The target is an antibiotic biosynthesis monooxygenase from Alphaproteobacteria.

Target sequence: MTHTFFNIITLPEGDDTEALKAWAAVGDWMEQQPGFLGSTLYRNRRQPNTLINKGRYETEDSFMASVKNPEFQRLSQVLTDLGVERLAGLYDEIKSFGAGGN

Starting binder sequence: MDEEILKLTKEVELKNEKEAEGFFLFSKQFVDFVIFNPKKKELFRNNFVYWANYLWDVPEEAAEKLADKLIKVAEAQ

This is the structural model for those sequences.
Amino acid sequence: MTHTFFNIITLPEGDDTEALKAWAAVGDWMEQQPGFLGSTLYRNRRQPNTLINKGRYETEDSFMASVKNPEFQRLSQVLTDLGVERLAGLYDEIKSFGAGGN
Amino acid sequence: MDEEILKLTKEVELKNEKEAEGFFLFSKQFVDFVIFNPKKKELFRNNFVYWANYLWDVPEEAAEKLADKLIKVAEAQ
């Protein structure tokens, strides 16, 4: 069973180049961590300073070990210094709907 | 400010002392969130208490007391 993590991200208005670079640095570090299964960063088309990151981890323990690591916290501080808000959580699936066959 | 945050986080007894640096840095980020967005301090307080309990096993009452002290540090800025 994989564990899905969503981070709702609010960028300060204006040039987000440095914020996206800082996010990539966190992602590059996370790619090297045991149990990380991947993540994808999405931008809201109508609210371009709102992003969502969907991440997946093998186990709850692997997620916890990664985010408790002081290096993760140090890398994410760069985002905080840039004024990037983040509201993260683990999400359970309530219901899924399939695409139609026909 | 960092010295005050460090002192306050050390008042909380962690289950694993190797995790103290991560907890300090997380607590520092909480202070910065409150400084940057004071109108959202209750949202950030609830978030801090949840993650302190979930990640570092800090008892909820202890996490609430710490959060309130850290908010005072943020508001003194």

Every structure here is a computer model of the binder with its target, and every binding outcome is predicted from those models rather than measured.

Trial 1. The template, meaning the best design so far, is the starting binder. Say whether Leu55→Asp, in its third helix, raises predicted binding.

Prediction: It doesn't; it lowers it. Leu55 rests against the target's Met64, Val67 and Lys68, and its backbone hydrogen-bonds to Lys68. With aspartate, the binder cannot be placed reliably. A short, charged side chain is probably a poor cover for the greasy surface of methionine and valine, even with a lysine nearby. Leu55 stays.

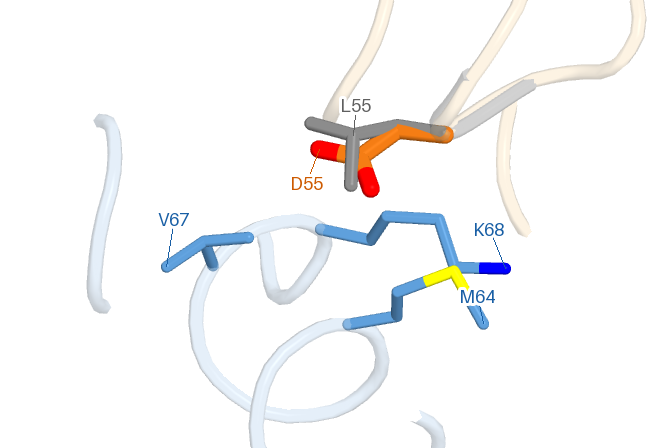
Leu55→Asp is overlaid on the template's pose beside target Met64, Val67 and Lys68, with the old side chain gray, the new one orange and the target's residues blue. The close-ups each come from a single predicted structure, whose polar contacts are dashed; the description keeps to bonds found in a majority of the models.

Trial 2. Does Leu25→Lys, in the binder's second helix, weaken the modelled interaction with the target?

Prediction: Yes, it weakens the interaction. Leu25 lies against Pro70 and Gln73 on a target helix, whereas the lysine variant has no dependable pose. Proline's ring offers a nonpolar surface that suits a compact hydrocarbon side chain, and a long, flexible, charged one likely sits there less well. The template keeps Leu25.

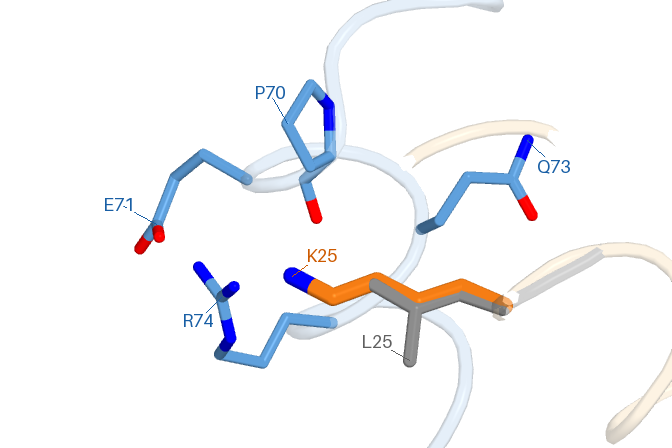
Leu25→Lys is laid onto the template's pose near target Pro70, Glu71, Gln73 and Arg74.

Trial 3. What does Glu19→Asp, in the binder's second helix, do to predicted affinity for the target?

Prediction: Reduces it. Glu19 both leans on the target's Lys68 and forms a salt bridge with it. Aspartate has the same charge but is one methylene shorter and less favorable in a helix. Either difference might matter, but the variant's placement is too uncertain to show which. Glu19 remains.

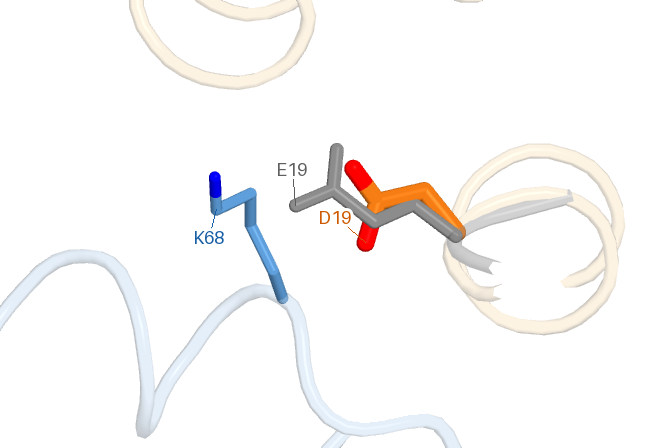
Leading into target Lys68, the side chains of Glu19→Asp are superimposed on the template's pose.

Trial 4. Say whether Phe36→Arg/Trp51→Ile, in the binder's second and third helices respectively, raises predicted binding.

Prediction: It does. Phe36 only grazes the target's Thr80, while Arg36 hydrogen-bonds to the backbone of Thr80 and Asp81 and lies against Gly83. Arginine's long side chain, tipped with hydrogen-bond donors, is well suited to backbone carbonyls where a helix gives way to a loop. The other change gives up contact: Trp51 covers the target's Phe63, Ala88 and Gly89, but Ile51 just brushes Ala88.

Elsewhere, binder Phe33 gains contact with target Glu85, binder Gln29 loses its hydrogen bonds to target Ser76 and Thr80, and binder Lys15 comes close to the like-charged target Lys68. The arginine's new bonds are a plausible source of the gain, but neither change is tested alone, so the credit cannot be assigned. Both enter the template.

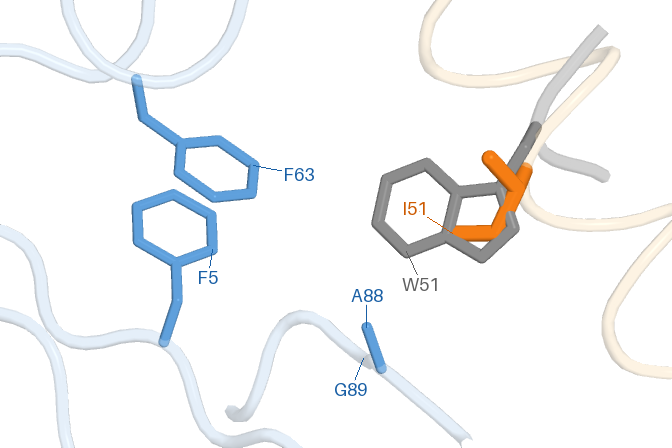
Trp51→Ile is shown with target Phe5, Phe63, Ala88 and Gly89.

Trial 5. Does Phe44→Leu, in the binder's third helix, weaken the modelled interaction?

Prediction: Yes, the interaction is weaker. Phe44 sits against Glu85 and Leu87 on a target strand, and with leucine the model settles on no convincing arrangement. Leucine is still hydrophobic, but it may lack the reach and flat face needed to meet this strand. The template is unchanged.

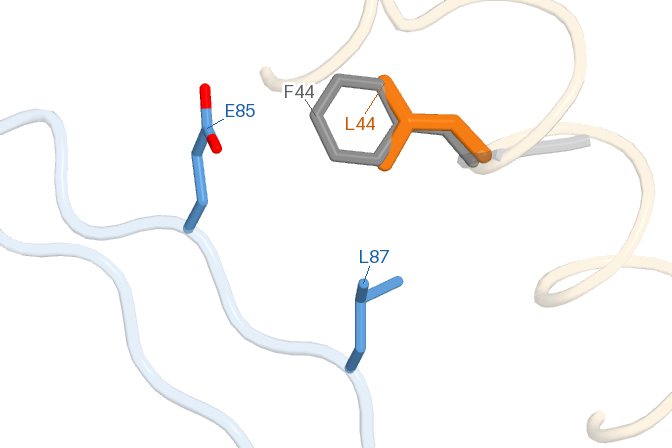
Phe44→Leu is overlaid on the template's pose next to target Glu85 and Leu87.

Trial 6. What does Phe44→Tyr, at the same binder position, do to predicted affinity?

Prediction: Raises it. In place of phenylalanine's nonpolar contact with the target's Glu85 and Leu87, Tyr44 forms a hydrogen bond to Glu85. Tyrosine keeps the ring and adds a hydroxyl, a natural partner for a carboxylate, which likely explains the gain.

The surroundings adjust too. Binder Gln29 picks up hydrogen bonds to target Gln73 and Ser76. Binder Asn37 loses its bond to Glu85, while binder Phe33 and Leu43 come away from target Arg86 and Leu87, respectively. Tyr44 is carried forward.

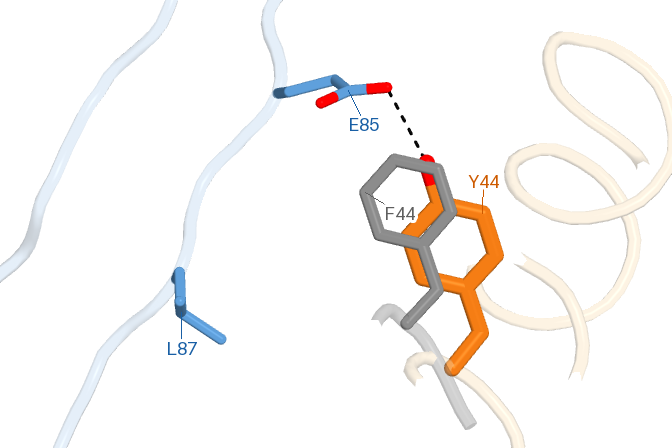
Phe44→Tyr appears alongside target Glu85 and Leu87.

Trial 7. Say whether Tyr54→Phe, in the binder's third helix, raises predicted binding.

Prediction: It doesn't; it lowers it sharply. Tyr54 hydrogen-bonds to the target's Glu60 and nestles against both Glu60 and Met64. Phenylalanine lacks only the hydroxyl, yet the variant cannot be positioned with any confidence. This suggests that the bond to Glu60 is an important anchor, one that a bare ring cannot supply. Tyr54 stays.

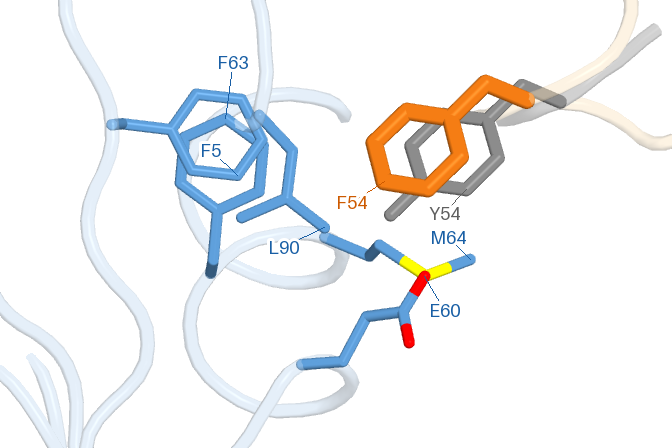
Tyr54→Phe is shown among target Phe5, Glu60, Phe63, Met64 and Leu90.

Trial 8. Does Asn47→Arg, in the binder's third helix, weaken the modelled interaction?

Prediction: No, the interaction tightens greatly. In the current template, Asn47 makes only glancing contact with the target's Ala88, whereas Arg47 lies against Leu87 on the target's strand. Arginine is more than a charge: its long hydrocarbon stem can cover a nonpolar neighbor, and it also favors a helix more than asparagine does. Both may help, although the contacts alone hardly account for so large a gain, especially as binder Lys40 loses its salt bridge with target Glu85. Arg47 joins the template.

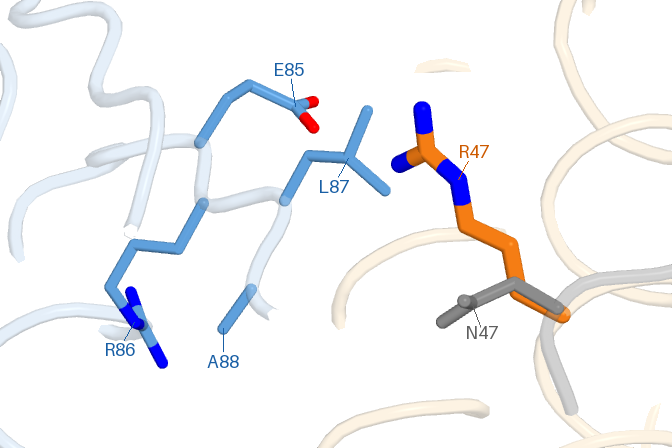
Asn47→Arg is drawn with target Glu85, Arg86, Leu87 and Ala88.

Trial 9. What does Leu25→Asp/Tyr54→Ile, in the binder's second and third helices, do to predicted affinity?

Prediction: Reduces it severely. The variant has no trustworthy pose. Aspartate puts a charge where Leu25 meets the target's Pro70 and Gln73. Isoleucine removes both the hydroxyl that bonds to target Glu60 and the ring that rests on Met64. Each position has already proved sensitive, so either change or both could be responsible. Neither is kept.

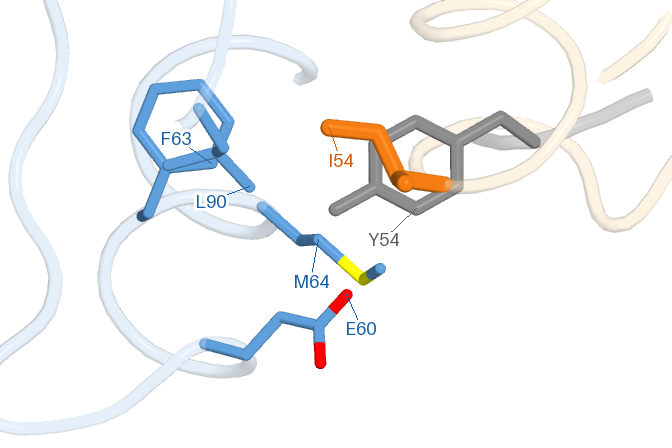
Tyr54→Ile is shown near target Glu60, Phe63, Met64 and Leu90.

Trial 10. Say whether Leu25→Asn, in the binder's second helix, raises predicted binding.

Prediction: It doesn't; binding falls a long way. Leucine's fit against the target's Pro70 and Gln73 again gives way to an uncertain placement. Asparagine is uncharged and close to leucine in size, so charge alone cannot explain the losses at this position. More likely the spot needs nonpolar surface, and asparagine's weak preference for helices may add to the cost. Leu25 is retained.

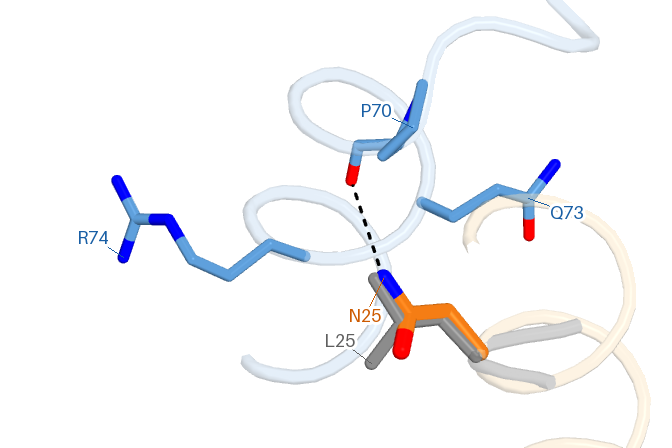
Leu25→Asn is pictured with target Pro70, Gln73 and Arg74.

Trial 11. Does Glu19→Asp, now made on a template that includes Arg36, Tyr44, Arg47 and Ile51, weaken the modelled interaction?

Prediction: Yes, and by a wide margin. This time the pose can be read, and Asp19 keeps the salt bridge that Glu19 makes with the target's Lys68. The only contact lost is between binder Lys18 and target Pro70, which does little to explain so large a drop. Aspartate may unsettle this end of the binder's helix, an idea that would also fit trial 3. Glu19 stays.

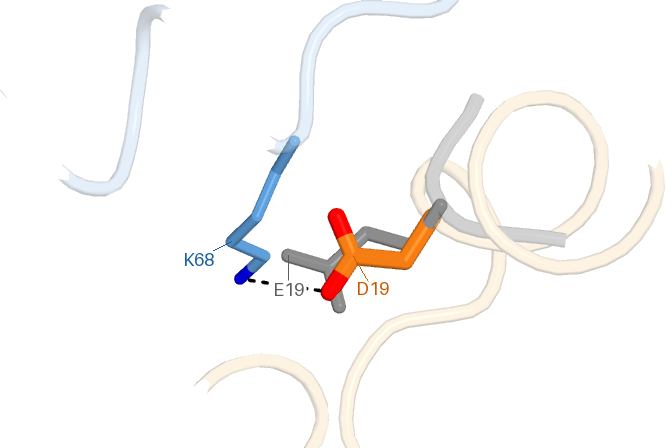
Glu19→Asp is shown beside target Lys68.

Trial 12. What does Lys28→Arg, in the binder's second helix, do to predicted affinity?

Prediction: Leaves it about where it was. Lysine and arginine alike only skim the target's Gln77. Binder Gln29 gains a hydrogen bond to the backbone of Gln77, without evident benefit. Exchanging one long, positive side chain for another at the rim of the interface seems to matter little, and the template keeps Lys28.

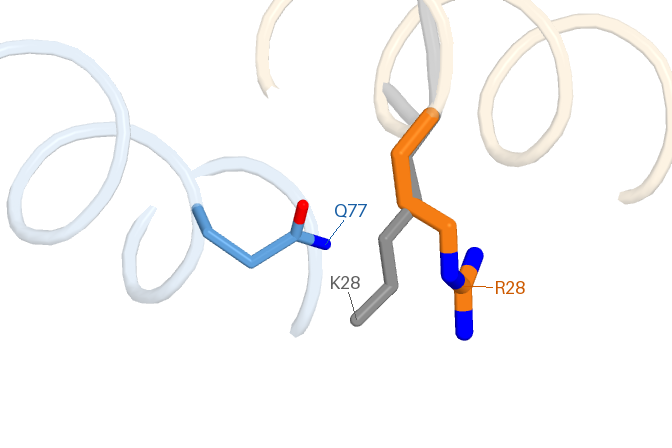
Lys28→Arg is drawn next to target Gln77.

Trial 13. Say whether Leu25→Phe/Phe26→Tyr, at neighboring positions in the binder's second helix, raises predicted binding.

Prediction: It doesn't; it lowers it steeply. In the template, Leu25 rests on the target's Pro70 and Gln73, and Phe26 makes slight contact with Gln73. With both enlarged, no reliable complex emerges. Phe25 may be too bulky for leucine's place, or the hydroxyl of Tyr26 may be hard to accommodate; the pair cannot distinguish these possibilities. Both changes are dropped.

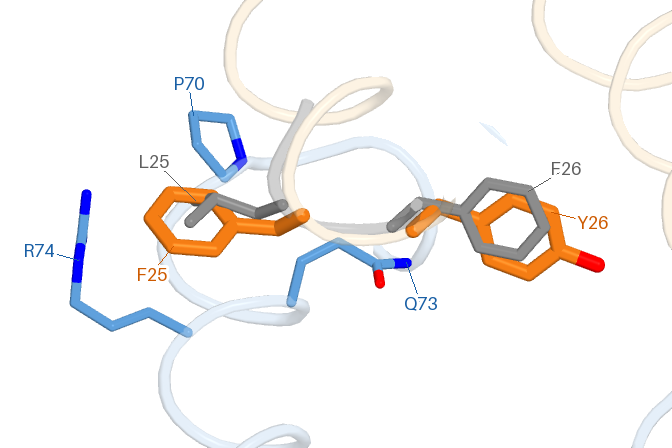
Leu25→Phe/Phe26→Tyr is shown with target Pro70, Gln73 and Arg74.

Trial 14. Does Gly22→Ile, in the binder's second helix, weaken the modelled interaction?

Prediction: Yes, it weakens it greatly. Gly22 lies just within reach of the target's Lys68, Pro70 and Gln73, and the isoleucine variant finds no well-defined pose. Light contact can mislead: because glycine has no side chain, it may be what lets the binder's helix approach so closely. A branched side chain would then push the surfaces apart. Gly22 remains.

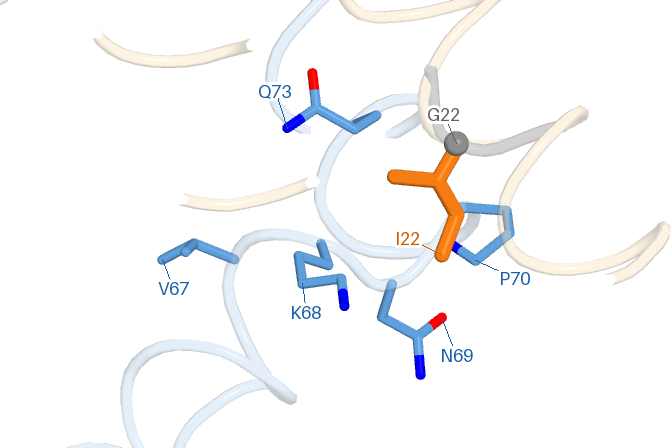
Gly22→Ile is laid onto the template's pose near target Val67, Lys68, Asn69, Pro70 and Gln73.

Trial 15. What does Gly22→Arg, at the same binder position, do to predicted affinity?

Prediction: Reduces it heavily. Glycine's close approach to the target's Lys68, Pro70 and Gln73 is once more replaced by a doubtful pose. Arginine is flexible and charged where isoleucine is stiff and nonpolar, so the simplest shared explanation is lack of room. The template keeps its glycine.

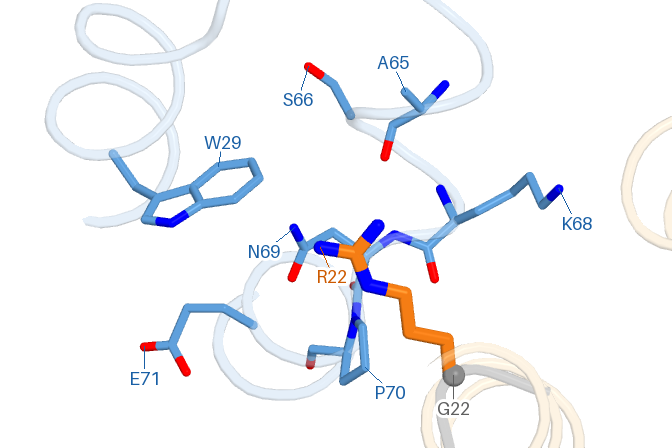
Gly22→Arg is overlaid on the template's pose among target residues including Ser66, Lys68, Asn69, Pro70 and Glu71.

Trial 16. Say whether Tyr44→Leu, in the binder's third helix, raises predicted binding.

Prediction: It doesn't; it lowers it substantially. Tyr44 both rests on the target's Glu85 and hydrogen-bonds to it, while Leu44 makes no lasting contact with the target. Binder Phe33 also leaves Glu85, and binder Arg36 shifts its packing from target Gly83 to Asp81. Binder Lys40 regains its salt bridge with Glu85 and binder Leu25 reaches target Arg74, but these do not make up the loss. With trials 5 and 6, this suggests that a ring supplies the reach at this position and a hydroxyl improves the match. Tyr44 stays.

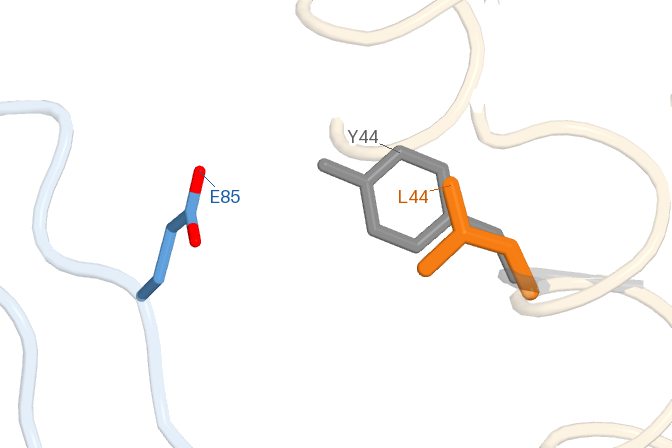
Tyr44→Leu is shown beside target Glu85.

The best design overall is the template from trial 8, carrying Phe36→Arg/Phe44→Tyr/Asn47→Arg/Trp51→Ile. It is predicted to bind far better than the starting binder, and its interface is modelled with confidence.

Final binder sequence: MDEEILKLTKEVELKNEKEAEGFFLFSKQFVDFVIRNPKKKELYRNRFVYIANYLWDVPEEAAEKLADKLIKVAEAQ

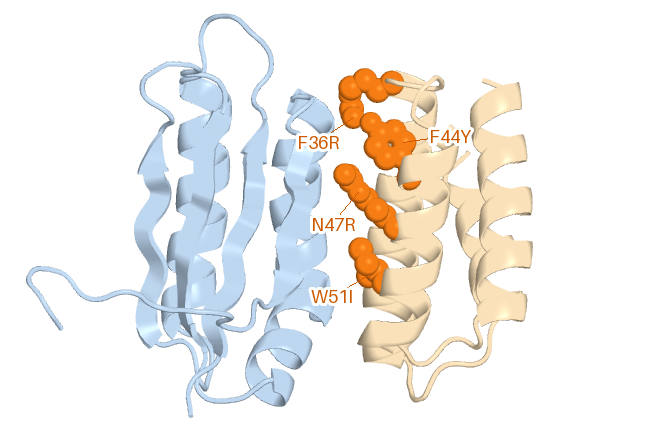
The whole final complex is shown with the target pale blue, the binder pale orange and the side chains that differ from the start as orange spheres.

For this target, the predictions favor a binder that pairs tyrosines with glutamates: binder Tyr54 with target Glu60, and binder Tyr44 with target Glu85. Along the target's helices they favor leucine at binder position 55, against Met64, Val67 and Lys68, and at position 25, against Pro70 and Gln73. Glycine at binder position 22 appears to allow a close fit, and glutamate at 19 is the preferred acid for target Lys68.

Toward the target's strand, the models favor a long arginine at binder position 47, lying on Leu87. Binder Arg36, bonded to the backbone of target Thr80, and the smaller Ile51 are supported only as a pair. Binder Gln29 hydrogen-bonds to target Gln73, Ser76, Thr80 and Arg86, and binder Glu21 forms a salt bridge with target Arg74, though neither position is varied here. Binder position 28 accepts lysine or arginine about equally.

The predictions argue against polar or charged replacements for the binder's Leu25, aspartate at 55 or 19, bulky side chains at 22, leucine at 44, and removing the hydroxyl from either interface tyrosine.